# Nanobody substitutions against phenol hydroxylase P2

The target was the phenol hydroxylase P2 protein from Pseudomonadota, or possibly one domain of it. The site spanned a helix and neighbouring strands and loops, offering both hydrophobic side chains and exposed backbone.

Target sequence: MTSKVYLALQDNDTSRYIIEAIEQDNPEATIQYLPAMIRVESQGELIIRAETVSEKLGQDWDIQELQLNMITLGGNVDEDDDTFTLKWN

Starting nanobody: QVQLVESGGALVQPGGSLRLSCAASGFTFSSSFMRWYRQAPGKEREWVATIASNGGQTAYEDSVKGRFTISRDDARNTVYLQMNSLKPEDTAVYYCAKFDLQVTGPGGRLSWGQGTQVTVSS

Structure prediction before any mutation:
Amino acid sequence: MTSKVYLALQDNDTSRYIIEAIEQDNPEATIQYLPAMIRVESQGELIIRAETVSEKLGQDWDIQELQLNMITLGGNVDEDDDTFTLKWN
Amino acid sequence: QVQLVESGGALVQPGGSLRLSCAASGFTFSSSFMRWYRQAPGKEREWVATIASNGGQTAYEDSVKGRFTISRDDARNTVYLQMNSLKPEDTAVYYCAKFDLQVTGPGGRLSWGQGTQVTVSS
């Protein structure tokens, strides 16, 4: 098994919709709600899709906007126009 | 090589104001989101504020909203944190940071400066 990756987001309304998108696209991810943040962990890989986030928000959302909600992360980032992927390889 | 150098930390009275600066080099500043974090003694480093690469969007941790303003000057490769209505709880070392979002090498981490000390005390 590969190492876990993690992402911490500010706990606000937009982040909660991002979390719903994460849960849909990463069924093995674990979500922990903490006093000031939301911590997501996933084995090996975490993928965030702008299309899924836009669907949850009900409006267009660009993948670069994720950085407004991010607090910290663990893993290597592979980002393109539509996806943000976190993995150690 | 990413370099971030914070300055402007000082001792100020409660209710006072202070402006922090962070000089950046070693990366394309104008395409990077810039961020401030802080760490009080014995506590974990916490996120404070973020500014988008185009400067059009900002985000703030709840306890600083309305008091702190993040800004950037792309001509000077500098990010600022204007801190107003300072409280003793704001006492911390303040760090400028960016995510390393390029694919090459071990990354996906925050690059940090050395920090600048802000002390809010009577």

Numbering runs sequentially along each chain, not by an antibody scheme. All structures and effects came from prediction and interface scoring, not measurement.

Initially, the binder's Phe33 and Gln57 lay against target Leu68, and its Trp47 against target Gln10 and Ile71. Binder Arg35 hydrogen-bonded to the target backbone at Gln67 and Met70, as binder Tyr37 did at Ile71.

## Lys101, Ser105 and Phe110

With lysine in place of Leu101, serine in place of Gly105 and phenylalanine in place of Leu110, all in CDR3, computed binding went up. Leu101 had rested on target Gln67 and Val77, whereas lysine reached target Gln64 and formed a salt bridge with Glu79. Positions 105 and 110 made only glancing contacts, while binder Phe99 exchanged target Thr72 for Gln67, Val77 and Phe84. The charge pair plausibly helped, though it was not isolated. This mutant became the current lead.

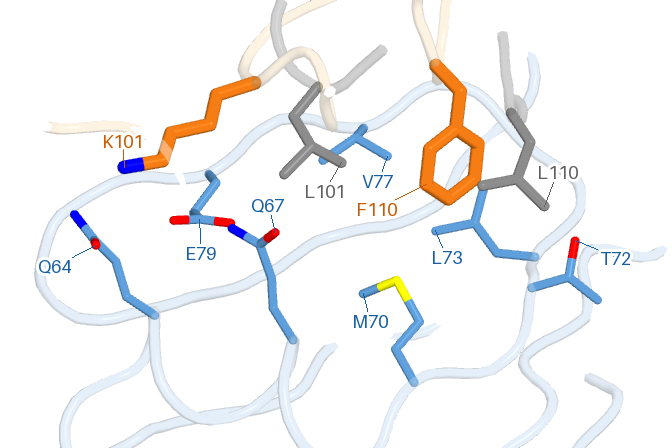
Lysine in place of Leu101 and phenylalanine in place of Leu110 (old gray, new orange), near target Met70, Leu73 and Glu79 (blue). Each close-up shows one of several predicted models, with close polar atoms joined by dashes; a bond that most other predictions lack is treated as absent in the text.

## His105

Histidine in place of Ser105 was predicted to diminish binding. Serine had brushed target Asn76, but histidine found no lasting partner. The ring may have fitted this loop poorly, and serine stayed.

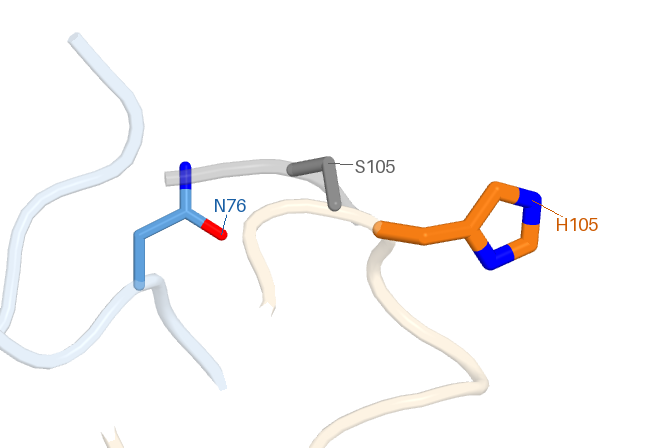
Histidine in place of Ser105, near target Asn76.

## Phe103 and Lys109

Phenylalanine in place of Val103 and lysine in place of Arg109 left computed binding about level. Phe103 kept the backbone hydrogen bond to target Val77 and added contact with Asn76. Arg109 had lain along target Leu73, Gly75, Val77 and Trp88, bonding to the Gly75 backbone, while lysine merely grazed Leu73 and Gly75. Gain and loss may have cancelled, and neither substitution was kept.

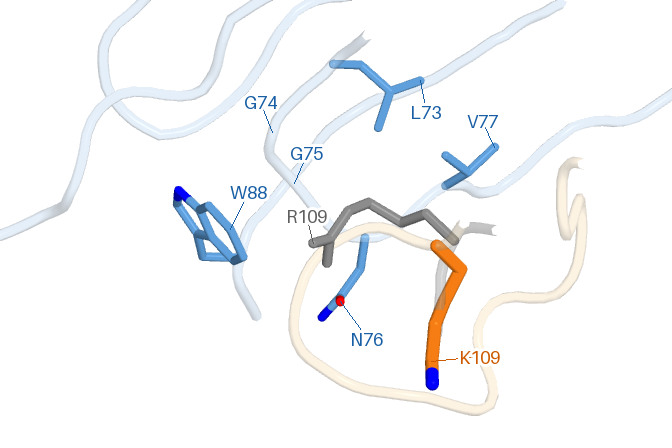
Lysine in place of Arg109, near target Leu73, Gly75 and Trp88.

## Tyr50

With tyrosine in place of Thr50 in CDR2, computed binding went down sharply. Threonine had lightly touched target Gln67 and Leu68, and the mutant could not be placed reliably. There was probably too little room for a ring beside the helix, and the current lead stood.

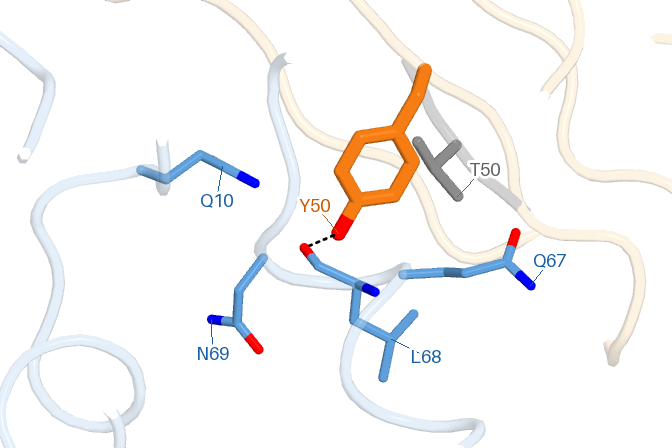
Tyrosine in place of Thr50, overlaid on the earlier pose near target Gln67 and Leu68.

## Thr103 and Asp109

Threonine in place of Val103 and aspartate in place of Arg109 were predicted to boost binding. Position 103 lost its backbone hydrogen bond to target Val77. Asp109 gave up arginine's long reach, settling against target Asn76 and Val77 and bonding to the Val77 backbone. A short carboxylate accepts hydrogen bonds well from backbone amides, which may have suited this strand, although either substitution could have contributed. Both entered the current lead.

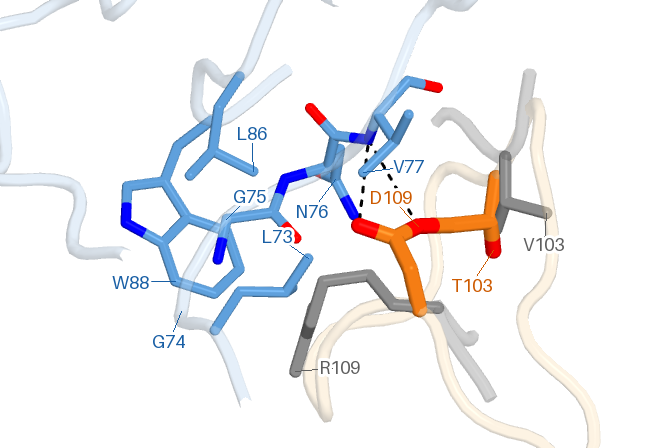
Aspartate in place of Arg109 and threonine in place of Val103, near target Asn76 and Val77.

## Gln31, Gln99 and Val105

Computed binding hardly moved with glutamine in place of Ser31, glutamine in place of Phe99 and valine in place of Ser105. Gln99 shed the ring's hydrophobic contacts with target Met70, Leu73, Val77 and Phe84 but hydrogen-bonded to Glu79. Positions 31 and 105 touched the target only faintly, the latter losing its backbone bond to target Asn76. Binder Asp109 let go of target Val77, while binder Phe33 and Thr50 gained helix contacts, perhaps compensating. The mutant was not adopted.

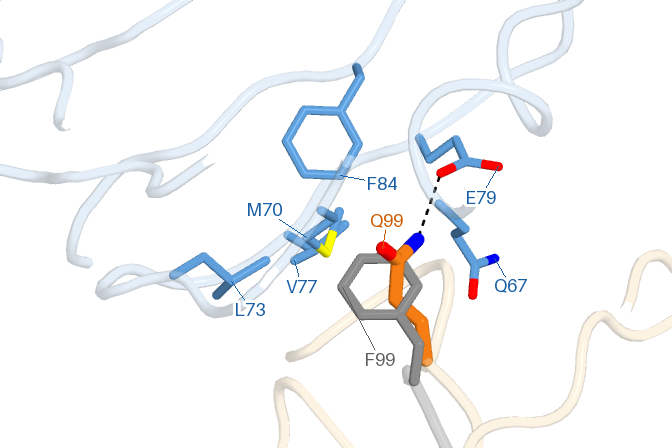
Glutamine in place of Phe99, near target Gln67, Met70 and Glu79.

## Gly53

Glycine in place of Ser53 made no appreciable difference to predicted binding. Neither residue at this CDR2 position engaged the target consistently, so there was probably little to lose. Serine remained.

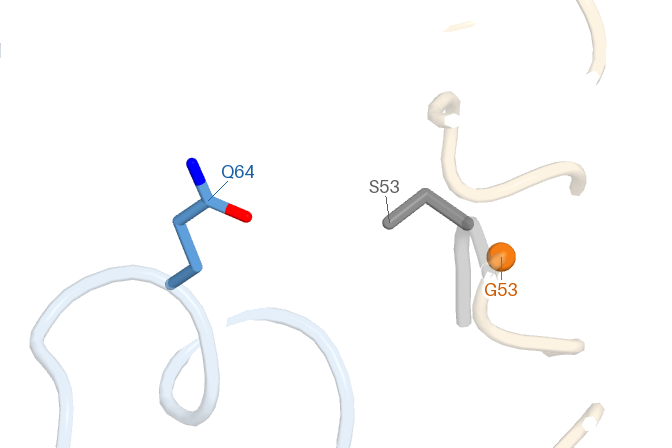
Glycine in place of Ser53, near target Gln64.

## Gln33, Asn50 and Asn53

Glutamine in place of Phe33, with asparagine in place of both Thr50 and Ser53, was predicted to diminish binding greatly. Phe33 in CDR1 had covered target Gln64, Gln67 and Leu68, and the mutant yielded no trustworthy complex. Losing that aromatic cover was a plausible cause, but the asparagines could also have hurt. All were discarded.

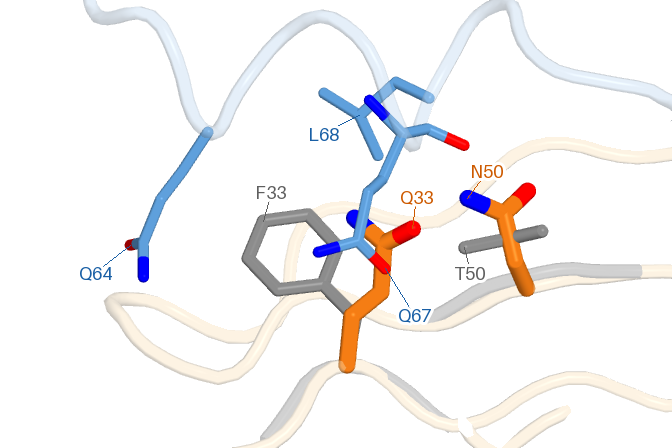
Glutamine in place of Phe33 and asparagine in place of Thr50, overlaid on the earlier pose near target Gln64, Gln67 and Leu68.

## Phe57 and Tyr102

Computed binding went far down with phenylalanine in place of Gln57 and tyrosine in place of Gln102. Gln57 had leaned on target Leu68, and Gln102 had skimmed target Val77, Asp78 and Glu79. Rigid rings may have fitted worse than flexible amides, but the mutant's placement was too uncertain to tell. Both glutamines stayed.

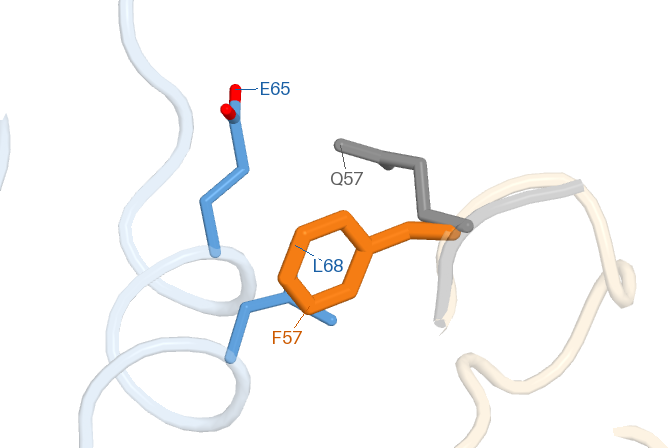
Phenylalanine in place of Gln57, overlaid on the earlier pose near target Glu65 and Leu68.

## Ser50 and Asn53

Serine in place of Thr50 and asparagine in place of Ser53 sent computed binding steeply down. Position 50 lost a faint contact with target Leu68, Asn53 grazed target Gln64, and binder Phe99 parted from target Leu73. These modest shifts did not explain so large a drop. The current lead was unchanged.

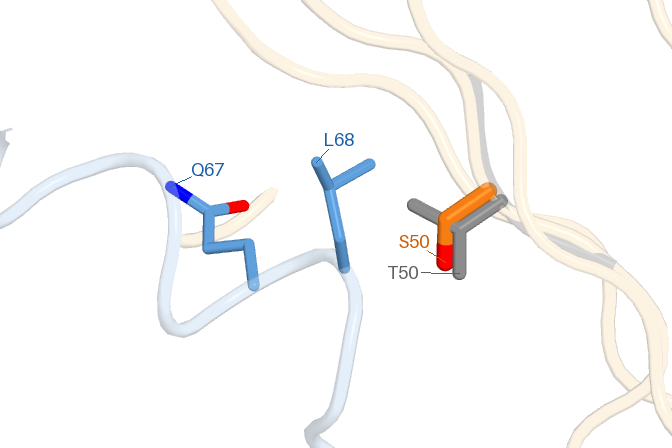
Serine in place of Thr50, near target Gln67 and Leu68.

## Tyr35 and Leu103

Tyrosine in place of Arg35 and leucine in place of Thr103 were predicted to diminish binding severely. Arg35 had bonded to the target backbone at Gln67 and Met70, whereas Thr103 had made only light contacts. No dependable pose emerged, and the mutant was dropped. Arginine can bridge backbone carbonyls in a way tyrosine cannot, making its loss the likelier cause.

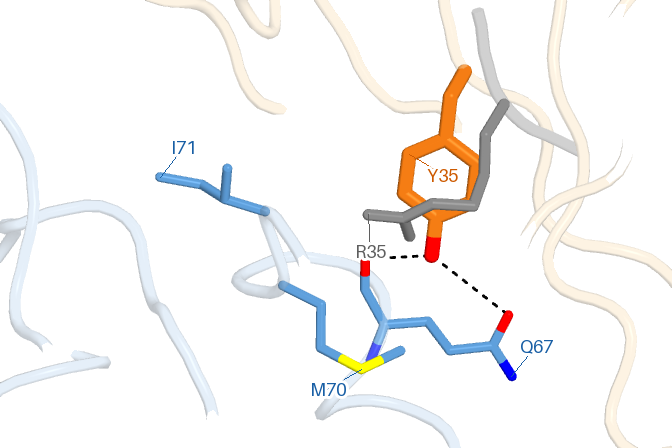
Tyrosine in place of Arg35, near target Gln67, Met70 and Ile71.

## Gln99, Leu104 and Ile108

With glutamine in place of Phe99, leucine in place of Thr104 and isoleucine in place of Gly108, computed binding went down heavily. Thr104 had just reached target Asn76 and Asn89, and Gly108 target Gly75 and Trp88. The new contacts could not be assigned. Since Gln99 had been tolerated earlier, suspicion fell on the other substitutions, which may have crowded or reshaped CDR3. None was retained.

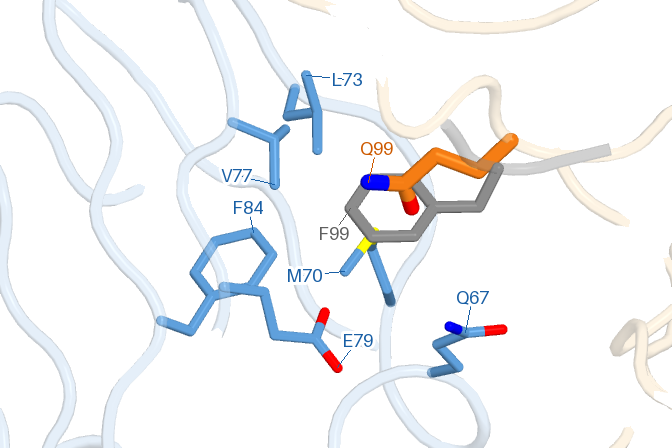
Glutamine in place of Phe99, near target Met70, Leu73, Val77 and Phe84.

## Leu35 and Trp59

Leucine in place of Arg35 and tryptophan in place of Ala59 were predicted to diminish binding drastically. The mutant had no credible docking arrangement and was set aside. Leucine's side chain cannot make arginine's hydrogen bonds, and tryptophan may have overfilled the space where alanine met target Leu68. Either might have sufficed.

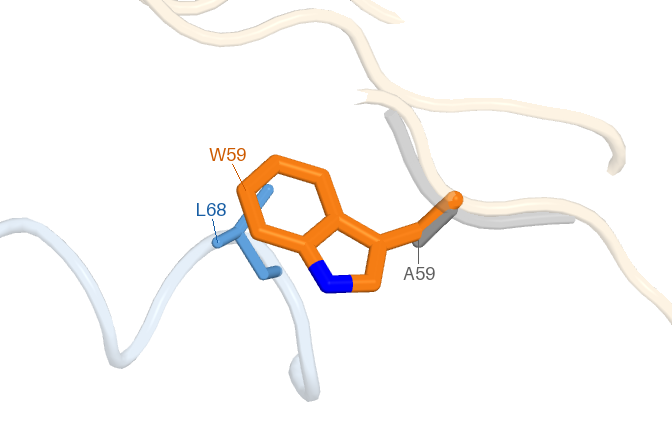
Tryptophan in place of Ala59, overlaid on the earlier pose near target Leu68.

## Leu33 and His109

Computed binding went down markedly with leucine in place of Phe33 and histidine in place of Asp109. Leu33 held target Gln67 but lost Gln64 and Leu68, and His109 kept the bond to the target Val77 backbone but lost Asn76. Binder Gly107 gained a backbone bond to target Asn76, while binder Phe99 left target Phe84. Thinner coverage of helix and strand may have been responsible, and neither substitution was kept.

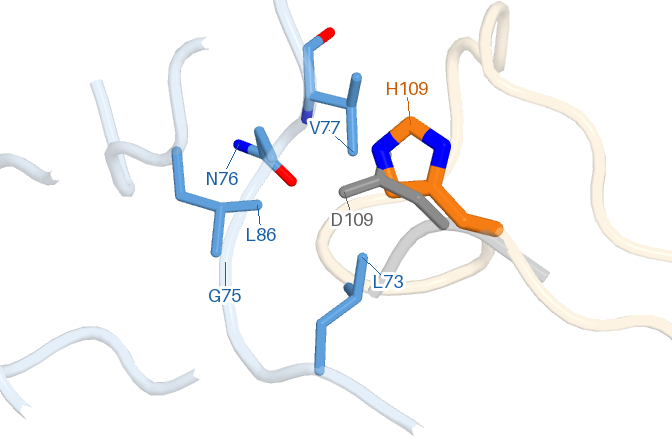
Histidine in place of Asp109, near target Asn76 and Val77.

## Leu99

Leucine in place of Phe99 was predicted to boost binding greatly. Leucine retained target Gln67, Met70 and Val77 while giving up Leu73 and Phe84. Nearby, binder Lys101 gained contact with target Val77, binder Gln102 paired backbone to backbone with that same valine, and binder Asp109 hydrogen-bonded to target Asn76. The smaller hydrophobic side chain apparently let CDR3 sit more snugly along the strand. This mutant became the current lead.

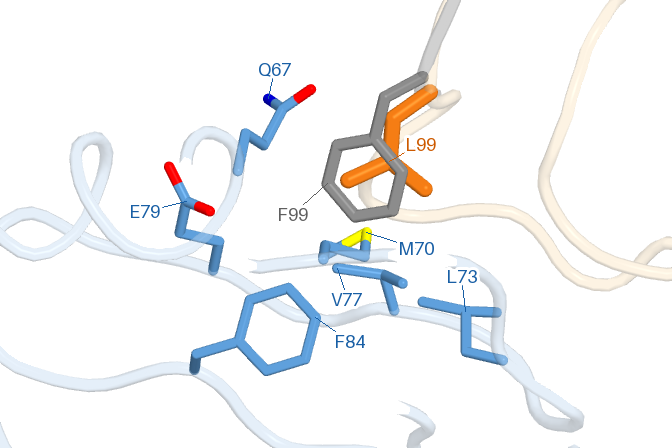
Leucine in place of Phe99, near target Gln67, Met70 and Val77.

## Ile57 and Val110

With isoleucine in place of Gln57 and valine in place of Phe110, computed binding went down sharply. Gln57 had met target Leu68, and Phe110 had lain over target Thr72 and Leu73. Shorter, beta-branched side chains may have failed to reach those surfaces, though the modelled complex was too unreliable to confirm it. The current lead stood.

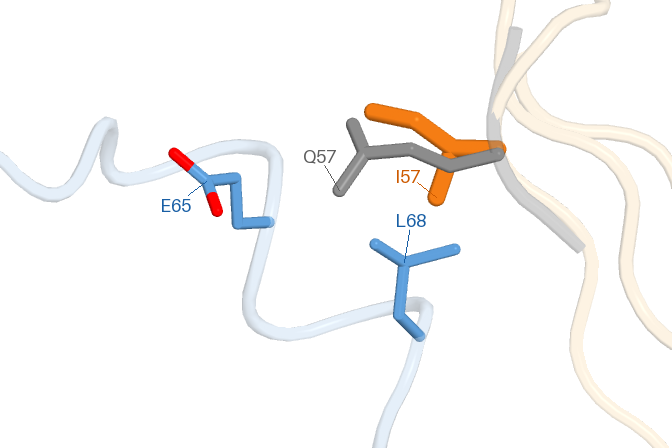
Isoleucine in place of Gln57, overlaid on the earlier pose near target Glu65 and Leu68.

## What this target wants from a binder

The best design carried Leu99, Lys101, Thr103, Ser105, Asp109 and Phe110, and its predicted binding was far above the starting nanobody's, with a confidently modelled interface.

Final sequence: QVQLVESGGALVQPGGSLRLSCAASGFTFSSSFMRWYRQAPGKEREWVATIASNGGQTAYEDSVKGRFTISRDDARNTVYLQMNSLKPEDTAVYYCAKLDKQTTSPGGDFSWGQGTQVTVSS

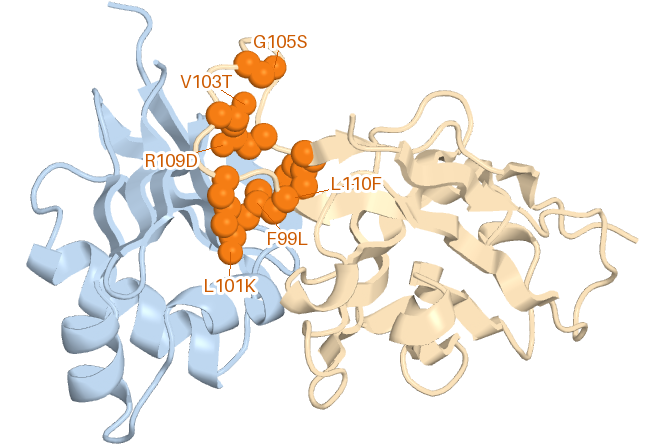
The final complex, with the target pale blue, the binder pale orange and substituted side chains as orange spheres.

Around the target helix, the predictions favored keeping the binder's aromatic Phe33, backbone-bonding Arg35, compact Thr50 and Ala59, and flexible Gln57. Framework Tyr37 and Trp47 also contacted the target but were never varied.

In CDR3, they favored a medium-sized hydrophobic residue at 99, a positive charge at 101 facing target Glu79, a short hydrogen-bond acceptor at 109 beside target Asn76 and Val77, and an aromatic ring at 110. Among these, only Leu99 was tested alone.

The predictions argued directly against tyrosine at binder position 50 and histidine at 105. Less directly, combined mutants argued against replacing Phe33 or Arg35 and against bulky hydrophobic residues at 57, 59, 104 or 108.